User: The target is a bacterial heavy-metal-associated domain-containing protein.

Target sequence: MMIQEKFLVGGMTCSACSAHVQKAVEEQAGVQSVSVNLLTNSMKVEFDQNAVSEKEIIAAVEQEGYSSFRQS

Starting nanobody: EVQLVESGGGLVQPGGSLRLSCTASGMDDGESAMGWYRQAPGNQRELAATIQIGRPPDYADSVKGRFTISRDKNTVYLQMNSLKPEDTAVYYCHLFLFKVRDPNNNYWGQGTQVTVSS

Backbone model:
Amino acid sequence: MMIQEKFLVGGMTCSACSAHVQKAVEEQAGVQSVSVNLLTNSMKVEFDQNAVSEKEIIAAVEQEGYSSFRQS
Amino acid sequence: EVQLVESGGGLVQPGGSLRLSCTASGMDDGESAMGWYRQAPGNQRELAATIQIGRPPDYADSVKGRFTISRDKNTVYLQMNSLKPEDTAVYYCHLFLFKVRDPNNNYWGQGTQVTVSS
Repeated sequence: MMIQEKFLVGGMTCSACSAHVQKAVEEQAGVQSVSVNLLTNSMKVEFDQNAVSEKEIIAAVEQEGYSSFRQS
Repeated sequence: EVQLVESGGGLVQPGGSLRLSCTASGMDDGESAMGWYRQAPGNQRELAATIQIGRPPDYADSVKGRFTISRDKNTVYLQMNSLKPEDTAVYYCHLFLFKVRDPNNNYWGQGTQVTVSS
């Protein structure tokens, strides 16, 4: 089942940071799309909740040295 | 150490108003999101409103036009107008620190009960 959730992302200071976050999340199986917004320190992720969980998405962000929290 | 102090909850009739406030102390001059999440009995905690300094606020669809979030430095306010029984919940102040890459960069208040009932 495809859903879209918004996540806050901590530690992004430039476009290279947002690109690292976007790539890390996009590489998770079950993620359909990622839109990272450096200005609002957030990302919107469309994903199949049967294939990937919000915890796994957050873990992918954290493995790159950033932080994340599901806002909505 | 970061601490959040909430106030302003209570019992109010449908159509009434309440104003919640929350002050964060013990934090550095970092960028942060502050906001309010609410949880009704038997439900998951959900976003009500959130704000970053210098950015337009975001609201849940269920509260748009009735709730107004505002922020002055480390204090966030939620003006709740035209309250409905469906707004009955515990309201939690939330702080997320953008500069901190620490597993504990999320902070929560103790919660304040809002009850809308005739």

Model: All structures and changes in binding discussed here are predictions, not measurements.

User: Numbering each chain sequentially, what happens if the binder's Phe98 goes to Trp and Asn106 to Ala?

Model: The modelled interaction gets far weaker, and the starting design remains the reference. In its CDR3 loop, Phe98 rests against the target's Leu8 and Asn41 and forms a backbone hydrogen bond with Gly11, while Asn106 contacts the target's Phe69. The variant has no reliable placement. Tryptophan may be too bulky, or alanine too short.

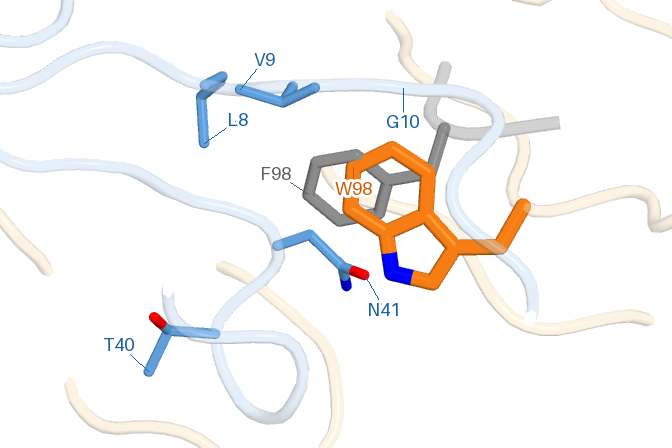
Phe98 to Trp near target Leu8 and Asn41, with the old side chain gray, the new one orange and target residues blue. Here and below, any dashes link polar atoms that lie close in one sampled model; the text goes by what most predictions agree on, which may be fewer bonds.

User: What about Lys99 to Arg with Asn106 to Gln?

Model: This design is more likely to bind, by the model, and becomes the reference. Lys99 in CDR3 has no stable contact, whereas arginine grazes the target's Thr13. Gln106 keeps the contact with target Phe69. Both mutations preserve chemistry and add reach, which may help, though this step cannot separate their effects.

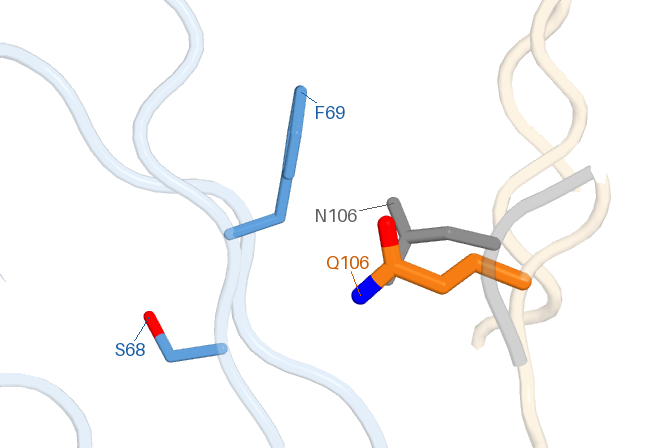
Asn106 to Gln beside target Ser68 and Phe69.

User: And Phe98 to Leu?

Model: Predicted binding is essentially unchanged, so the reference stays. Leucine keeps the backbone bond to target Gly11 and the contact with Asn41, but lets go of Leu8. The binder's Ala33 now meets Leu8, Gln52 hydrogen-bonds to Asn41, and Pro103 touches the target's Glu62. These gains may offset the missing ring.

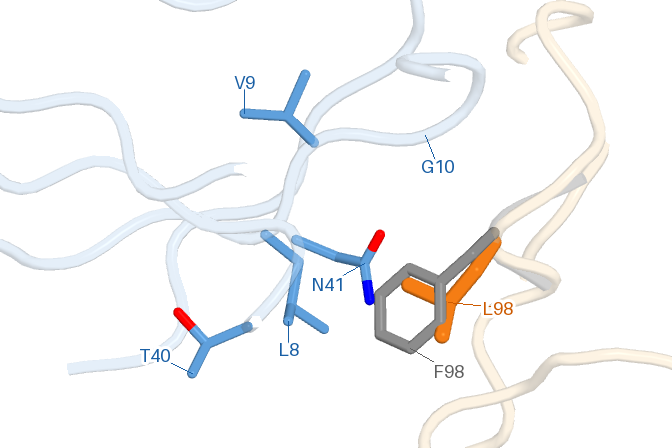
Phe98 to Leu near target Leu8, Gly10 and Asn41.

User: How do Gln52 to Trp, Pro103 to Asn and Gln106 to Trp fare together?

Model: They make binding much less likely, by the model, and are dropped. In the reference, Gln52 in CDR2 hydrogen-bonds to the backbone of target Thr40, Gln106 lies against target Phe69, and Pro103 has no lasting contact. The variant cannot be placed reliably. Either tryptophan could crowd the interface, and losing proline could loosen CDR3.

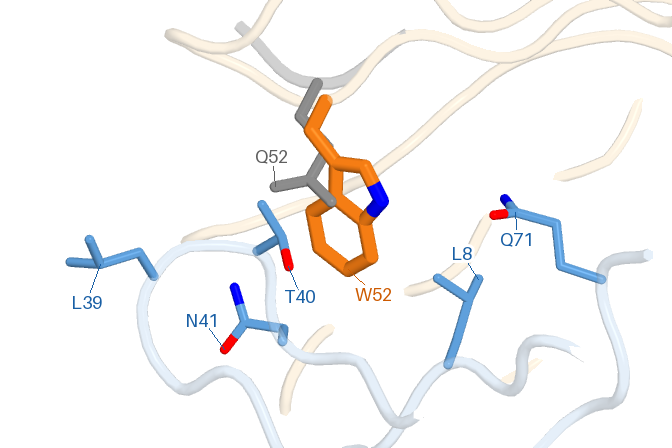
Gln52 to Trp, overlaid on the reference pose, near target Leu39, Thr40 and Asn41.

User: What does Asn105 to Phe do?

Model: It strengthens the modelled interaction, giving a new reference. This CDR3 position trades a hydrogen bond to the target's Ser67 for packing against the same residue, and the binder's Arg101 gains a hydrogen bond to the backbone of target Gly11. Covering this part of the strand with a ring may be worth more than a polar bond that competes with water.

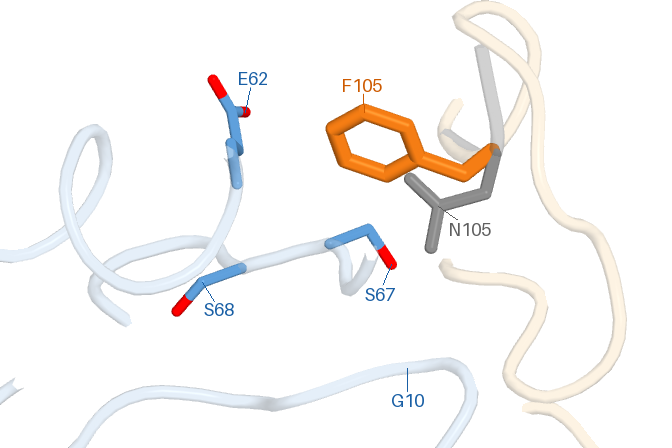
Asn105 to Phe near target Glu62, Ser67 and Ser68.

User: Suppose Arg55 goes to Val.

Model: The modelled interaction holds about level, and the mutation is not kept. Arg55 in CDR2 leans on the target's Leu39 and hydrogen-bonds to its backbone. The shorter, nonpolar valine sits against Thr40 instead, while the binder's Gln52 gains a hydrogen bond to target Asn41. It looks like an even trade.

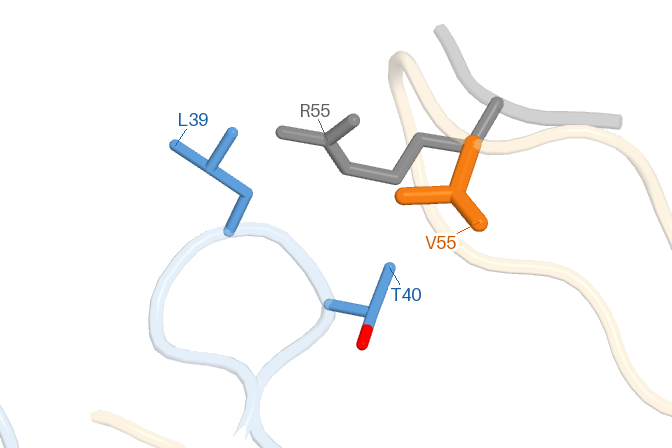
Arg55 to Val beside target Leu39 and Thr40.

User: What if Arg55 to Val comes with Gly30 to Ser and Ala33 to Val?

Model: Binding is about as likely as before, by the model, so the reference stands. In CDR1, position 30 makes no stable contact either way, but Val33 presses on target Leu8, which alanine only brushes. Val55 again moves to Thr40. The binder's Leu47 gains target Ser72, and Gln52 adds contacts with Thr40 and Asn41. Against that, the binder loses Asp58's salt bridge to target Lys6, Phe96's contact with Ser67 and Phe98's with Leu8.

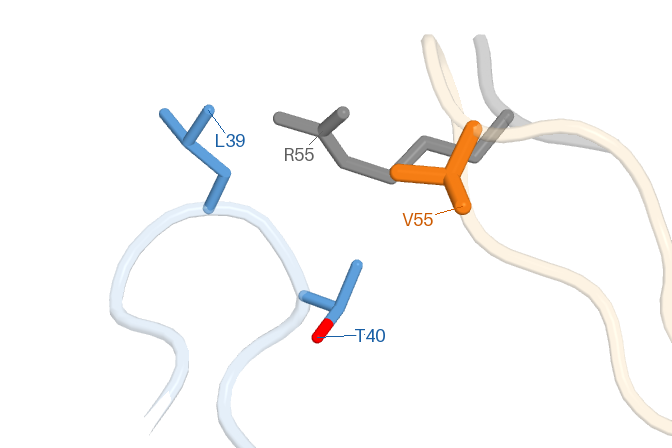
Arg55 to Val with target Leu39 and Thr40.

User: How about His94 to Phe?

Model: The modelled interaction weakens sharply, and the mutation is rejected. His94, at the base of CDR3, sits against the target's Phe69, and with phenylalanine there is no dependable pose. Two phenyl rings might seem a natural pair, but this site apparently needs histidine's smaller size or its polar nitrogens.

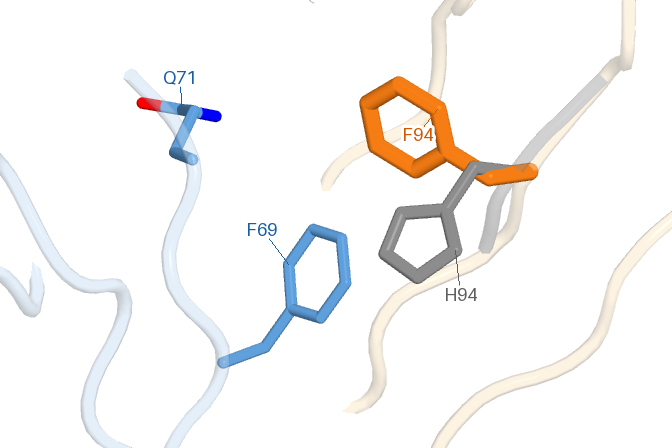
His94 to Phe, overlaid on the reference pose, near target Phe69 and Gln71.

User: And His94 to Phe combined with Phe98 to Leu?

Model: This pair is also far less likely to bind, by the model, and is discarded. With no reliable pose, neither His94's contact with target Phe69 nor Phe98's with Leu8, Gly11 and Asn41 can be followed. Leu98 is tolerated alone earlier and Phe94 is not, so position 94 is the probable cause.

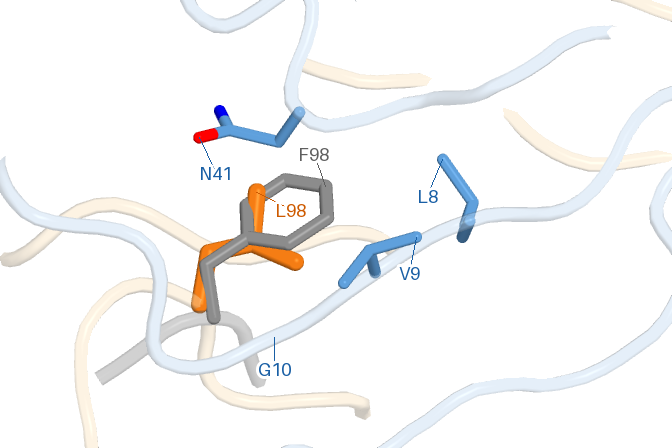
Phe98 to Leu beside target Leu8, Val9, Gly10 and Asn41.

User: What comes of Phe96 to Thr?

Model: A much weaker modelled interaction, so Phe96 stays. This CDR3 ring spans two target strands, touching Leu8, Val9 and Gly10 on one and Ser67, Ser68 and Phe69 on the other. The threonine variant has no trustworthy placement, probably because a small polar side chain cannot cover that surface.

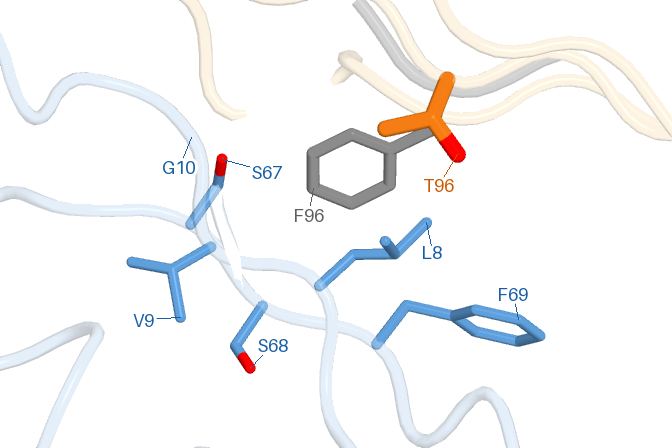
Phe96 to Thr, overlaid on the reference pose, among target Leu8 to Gly10 and Ser67 to Phe69.

User: What about Thr50 to Val?

Model: The design becomes less likely to bind, by the model, and is set aside. Thr50 in CDR2 both touches and hydrogen-bonds to the target's Gln71. Valine has a similar shape but no hydroxyl, so only the packing survives. The binder's Asp58 picks up a bond to Gln71 and Leu47 reaches target Ser72, but Arg101 loses its bond to Gly11. The hydroxyl appears to matter.

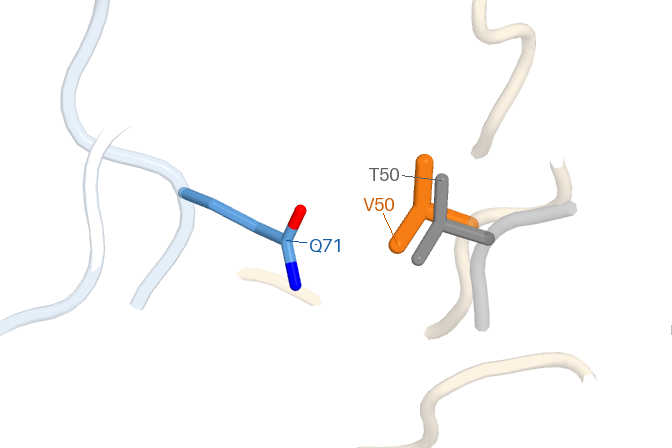
Thr50 to Val beside target Gln71.

User: And Glu31 to Ile with Asn104 to Thr?

Model: The modelled interaction gets weaker, so neither is carried forward. Position 31 in CDR1 only skims target Asn41 before and after, and position 104 in CDR3 has no stable contact in either form. The binder's Thr50 and Arg101 lose their hydrogen bonds to target Gln71 and Gly11, an effect the local contacts do not explain.

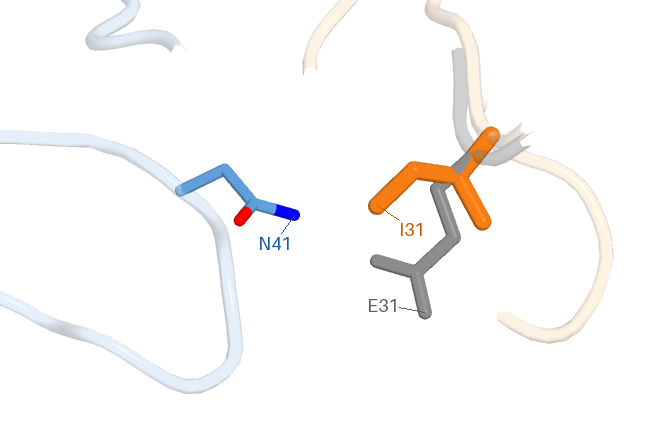
Glu31 to Ile near target Asn41.

User: How does the binder take Thr50 to Ala, Phe96 to Tyr and Arg101 to Ser?

Model: Binding becomes far less likely, by the model, and the reference is retained. No reliable pose emerges. The mutations remove the side chains that hydrogen-bond to target Gln71 and Gly11, and add a hydroxyl to the ring lying between Leu8 and Phe69. Any of them could contribute.

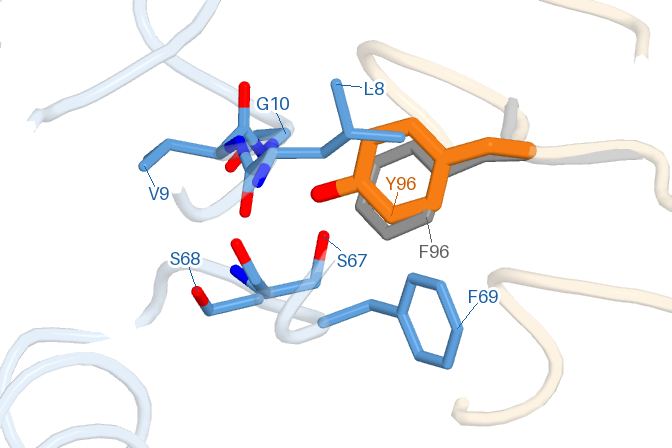
Phe96 to Tyr, overlaid on the reference pose, near target Leu8, Ser67 and Phe69.

User: What does Phe98 to Leu do alone, now that Phe105 is present?

Model: The modelled interaction again stays much the same, and it is not adopted. Leu98 keeps target Gly11 and Asn41, while the binder's Ala33 takes over Leu8 and Gln52 bonds to Asn41. Arg101 now rests on Gly11 without hydrogen-bonding to it. The bond from position 98 to Gly11 uses only backbone atoms, which may be why it survives the swap.

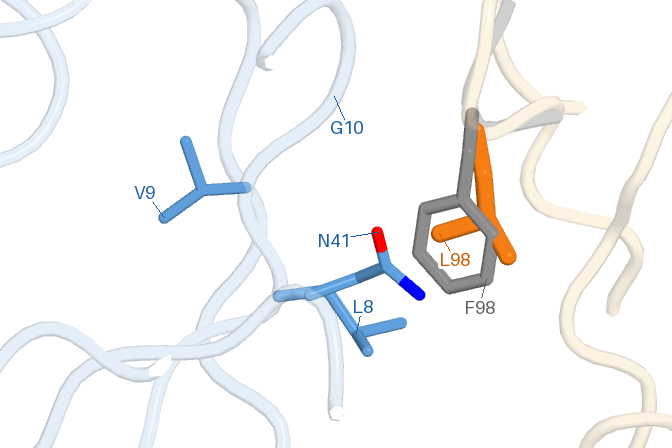
Phe98 to Leu with target Leu8, Gly10 and Asn41.

User: What about Phe96 to Tyr with Phe105 to Leu?

Model: The modelled interaction gets far weaker, and both are dropped. The binder shifts position. Tyr96 keeps target Leu8 and Phe69 and hydrogen-bonds to Ser67 and the Ser68 backbone, but leaves Val9 and Gly10. Leu105 only grazes Ser67. The binder's Val100 gains target Tyr66, yet Phe98, Arg99 and Arg101 lose their bonds to the backbone of target Gly11 and Met12. Tyrosine's hydroxyl may pull CDR3 out of place, though the smaller Leu105 could share the blame.

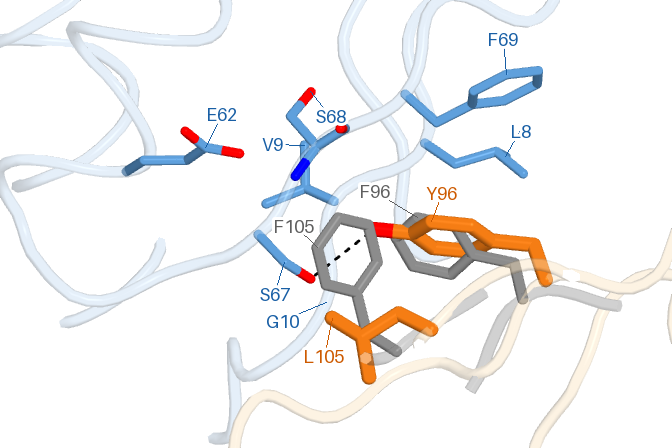
Phe96 to Tyr and Phe105 to Leu near target Leu8, Gly10, Ser67 and Phe69.

User: And Gln52 to Leu with His94 to Phe?

Model: By the model, this variant is much less likely to bind, so the reference holds. It has no dependable pose. Leucine cannot reproduce Gln52's hydrogen bond to target Thr40, but Phe94, opposite target Phe69, is disruptive enough alone, so this says little about position 52.

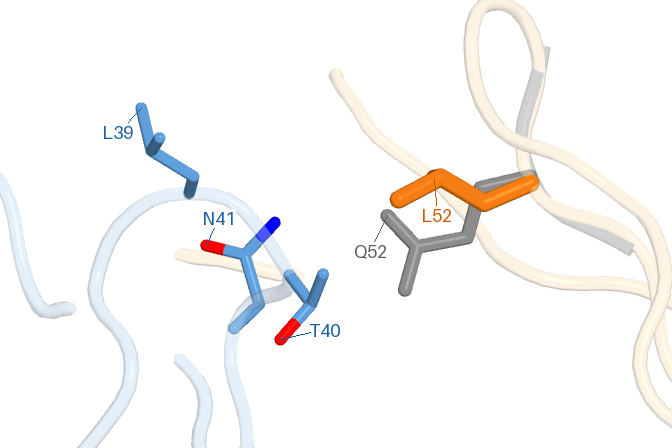
Gln52 to Leu, overlaid on the reference pose, near target Leu39, Thr40 and Asn41.

User: What happens with Ala33 to Val, Arg55 to Val and Phe98 to Leu?

Model: The modelled interaction gets stronger, and this becomes the reference. Val33 packs against target Leu8, Val55 meets Thr40, and Leu98 keeps Gly11 and Asn41. The binder's Leu47 gains target Ser72 and Gln52 bonds to Asn41, although Arg101 loses its bond to Gly11. Val55 and Leu98 are each neutral alone, as is the earlier combination containing Val33, so the benefit seems to be joint. Perhaps Val33 fills space at Leu8 that the smaller Leu98 frees.

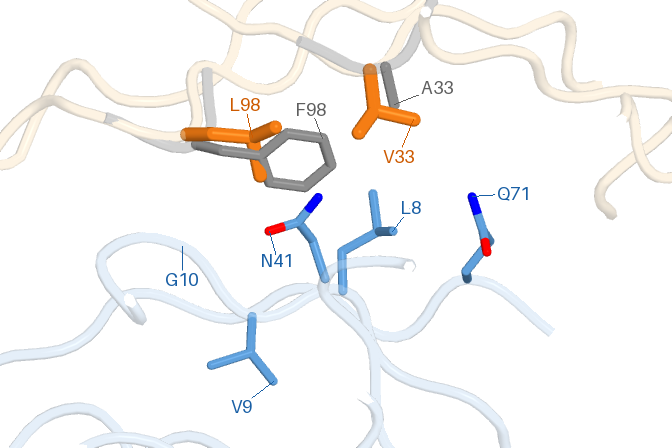
Phe98 to Leu and Ala33 to Val near target Leu8, Gly10 and Asn41.

User: And Val33 to Ile, Phe96 to Leu and Arg99 to Lys?

Model: Binding is far less likely, by the model, and none is kept. In the reference, Val33 touches target Leu8, Phe96 bridges the two strands, and Arg99 skims target Gly11, Met12 and Thr13. The variant cannot be placed reliably. Losing the ring at 96 is a plausible cause, given the threonine result, but it is not isolated here.

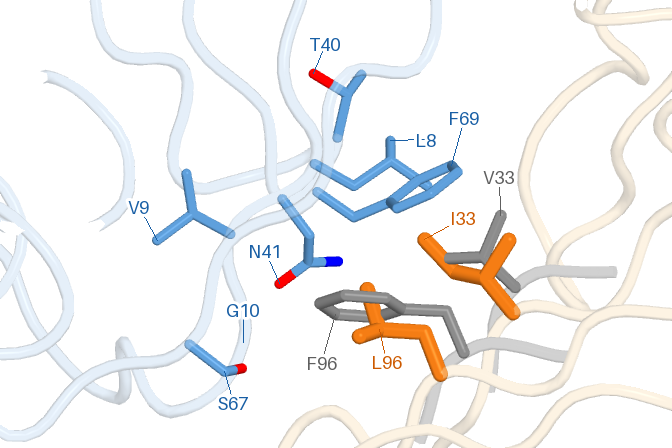
Phe96 to Leu and Val33 to Ile near target Leu8, Ser67 and Phe69.

User: Which design is best overall, and what does this target want?

Model: The best carries Ala33 to Val, Arg55 to Val, Phe98 to Leu, Lys99 to Arg, Asn105 to Phe and Asn106 to Gln. By the model, it is far more likely to bind than the start, and its interface is predicted with confidence.

Final nanobody: EVQLVESGGGLVQPGGSLRLSCTASGMDDGESVMGWYRQAPGNQRELAATIQIGVPPDYADSVKGRFTISRDKNTVYLQMNSLKPEDTAVYYCHLFLLRVRDPNFQYWGQGTQVTVSS

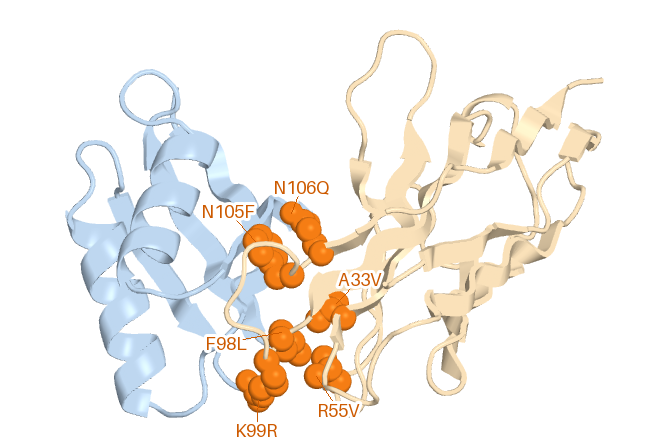
The final complex, with the target pale blue, the binder pale orange and side chains that differ from the start as orange spheres.

The predictions favor a binder that covers the target's strands around Leu8 and Phe69. Phe96 spans them, while His94, Gln106 and the framework residues Tyr37 and Trp108 surround target Phe69. A phenyl ring at binder position 105 suits target Ser67, and the modest hydrophobic side chains Val33, Val55 and Leu98 work as a set against target Leu8, Thr40 and Asn41.

Polar contacts complete the modelled interface: the binder's Thr50 hydroxyl with target Gln71, Gln52 with Thr40 and Asn41, Asp58 with Lys6, and the backbone of position 98 with Gly11.

The predictions argue against phenylalanine at binder position 94, replacing Phe96, and removing the hydroxyl at 50. Tryptophan at 52, 98 or 106 also looks unfavorable, though it appears only alongside other mutations.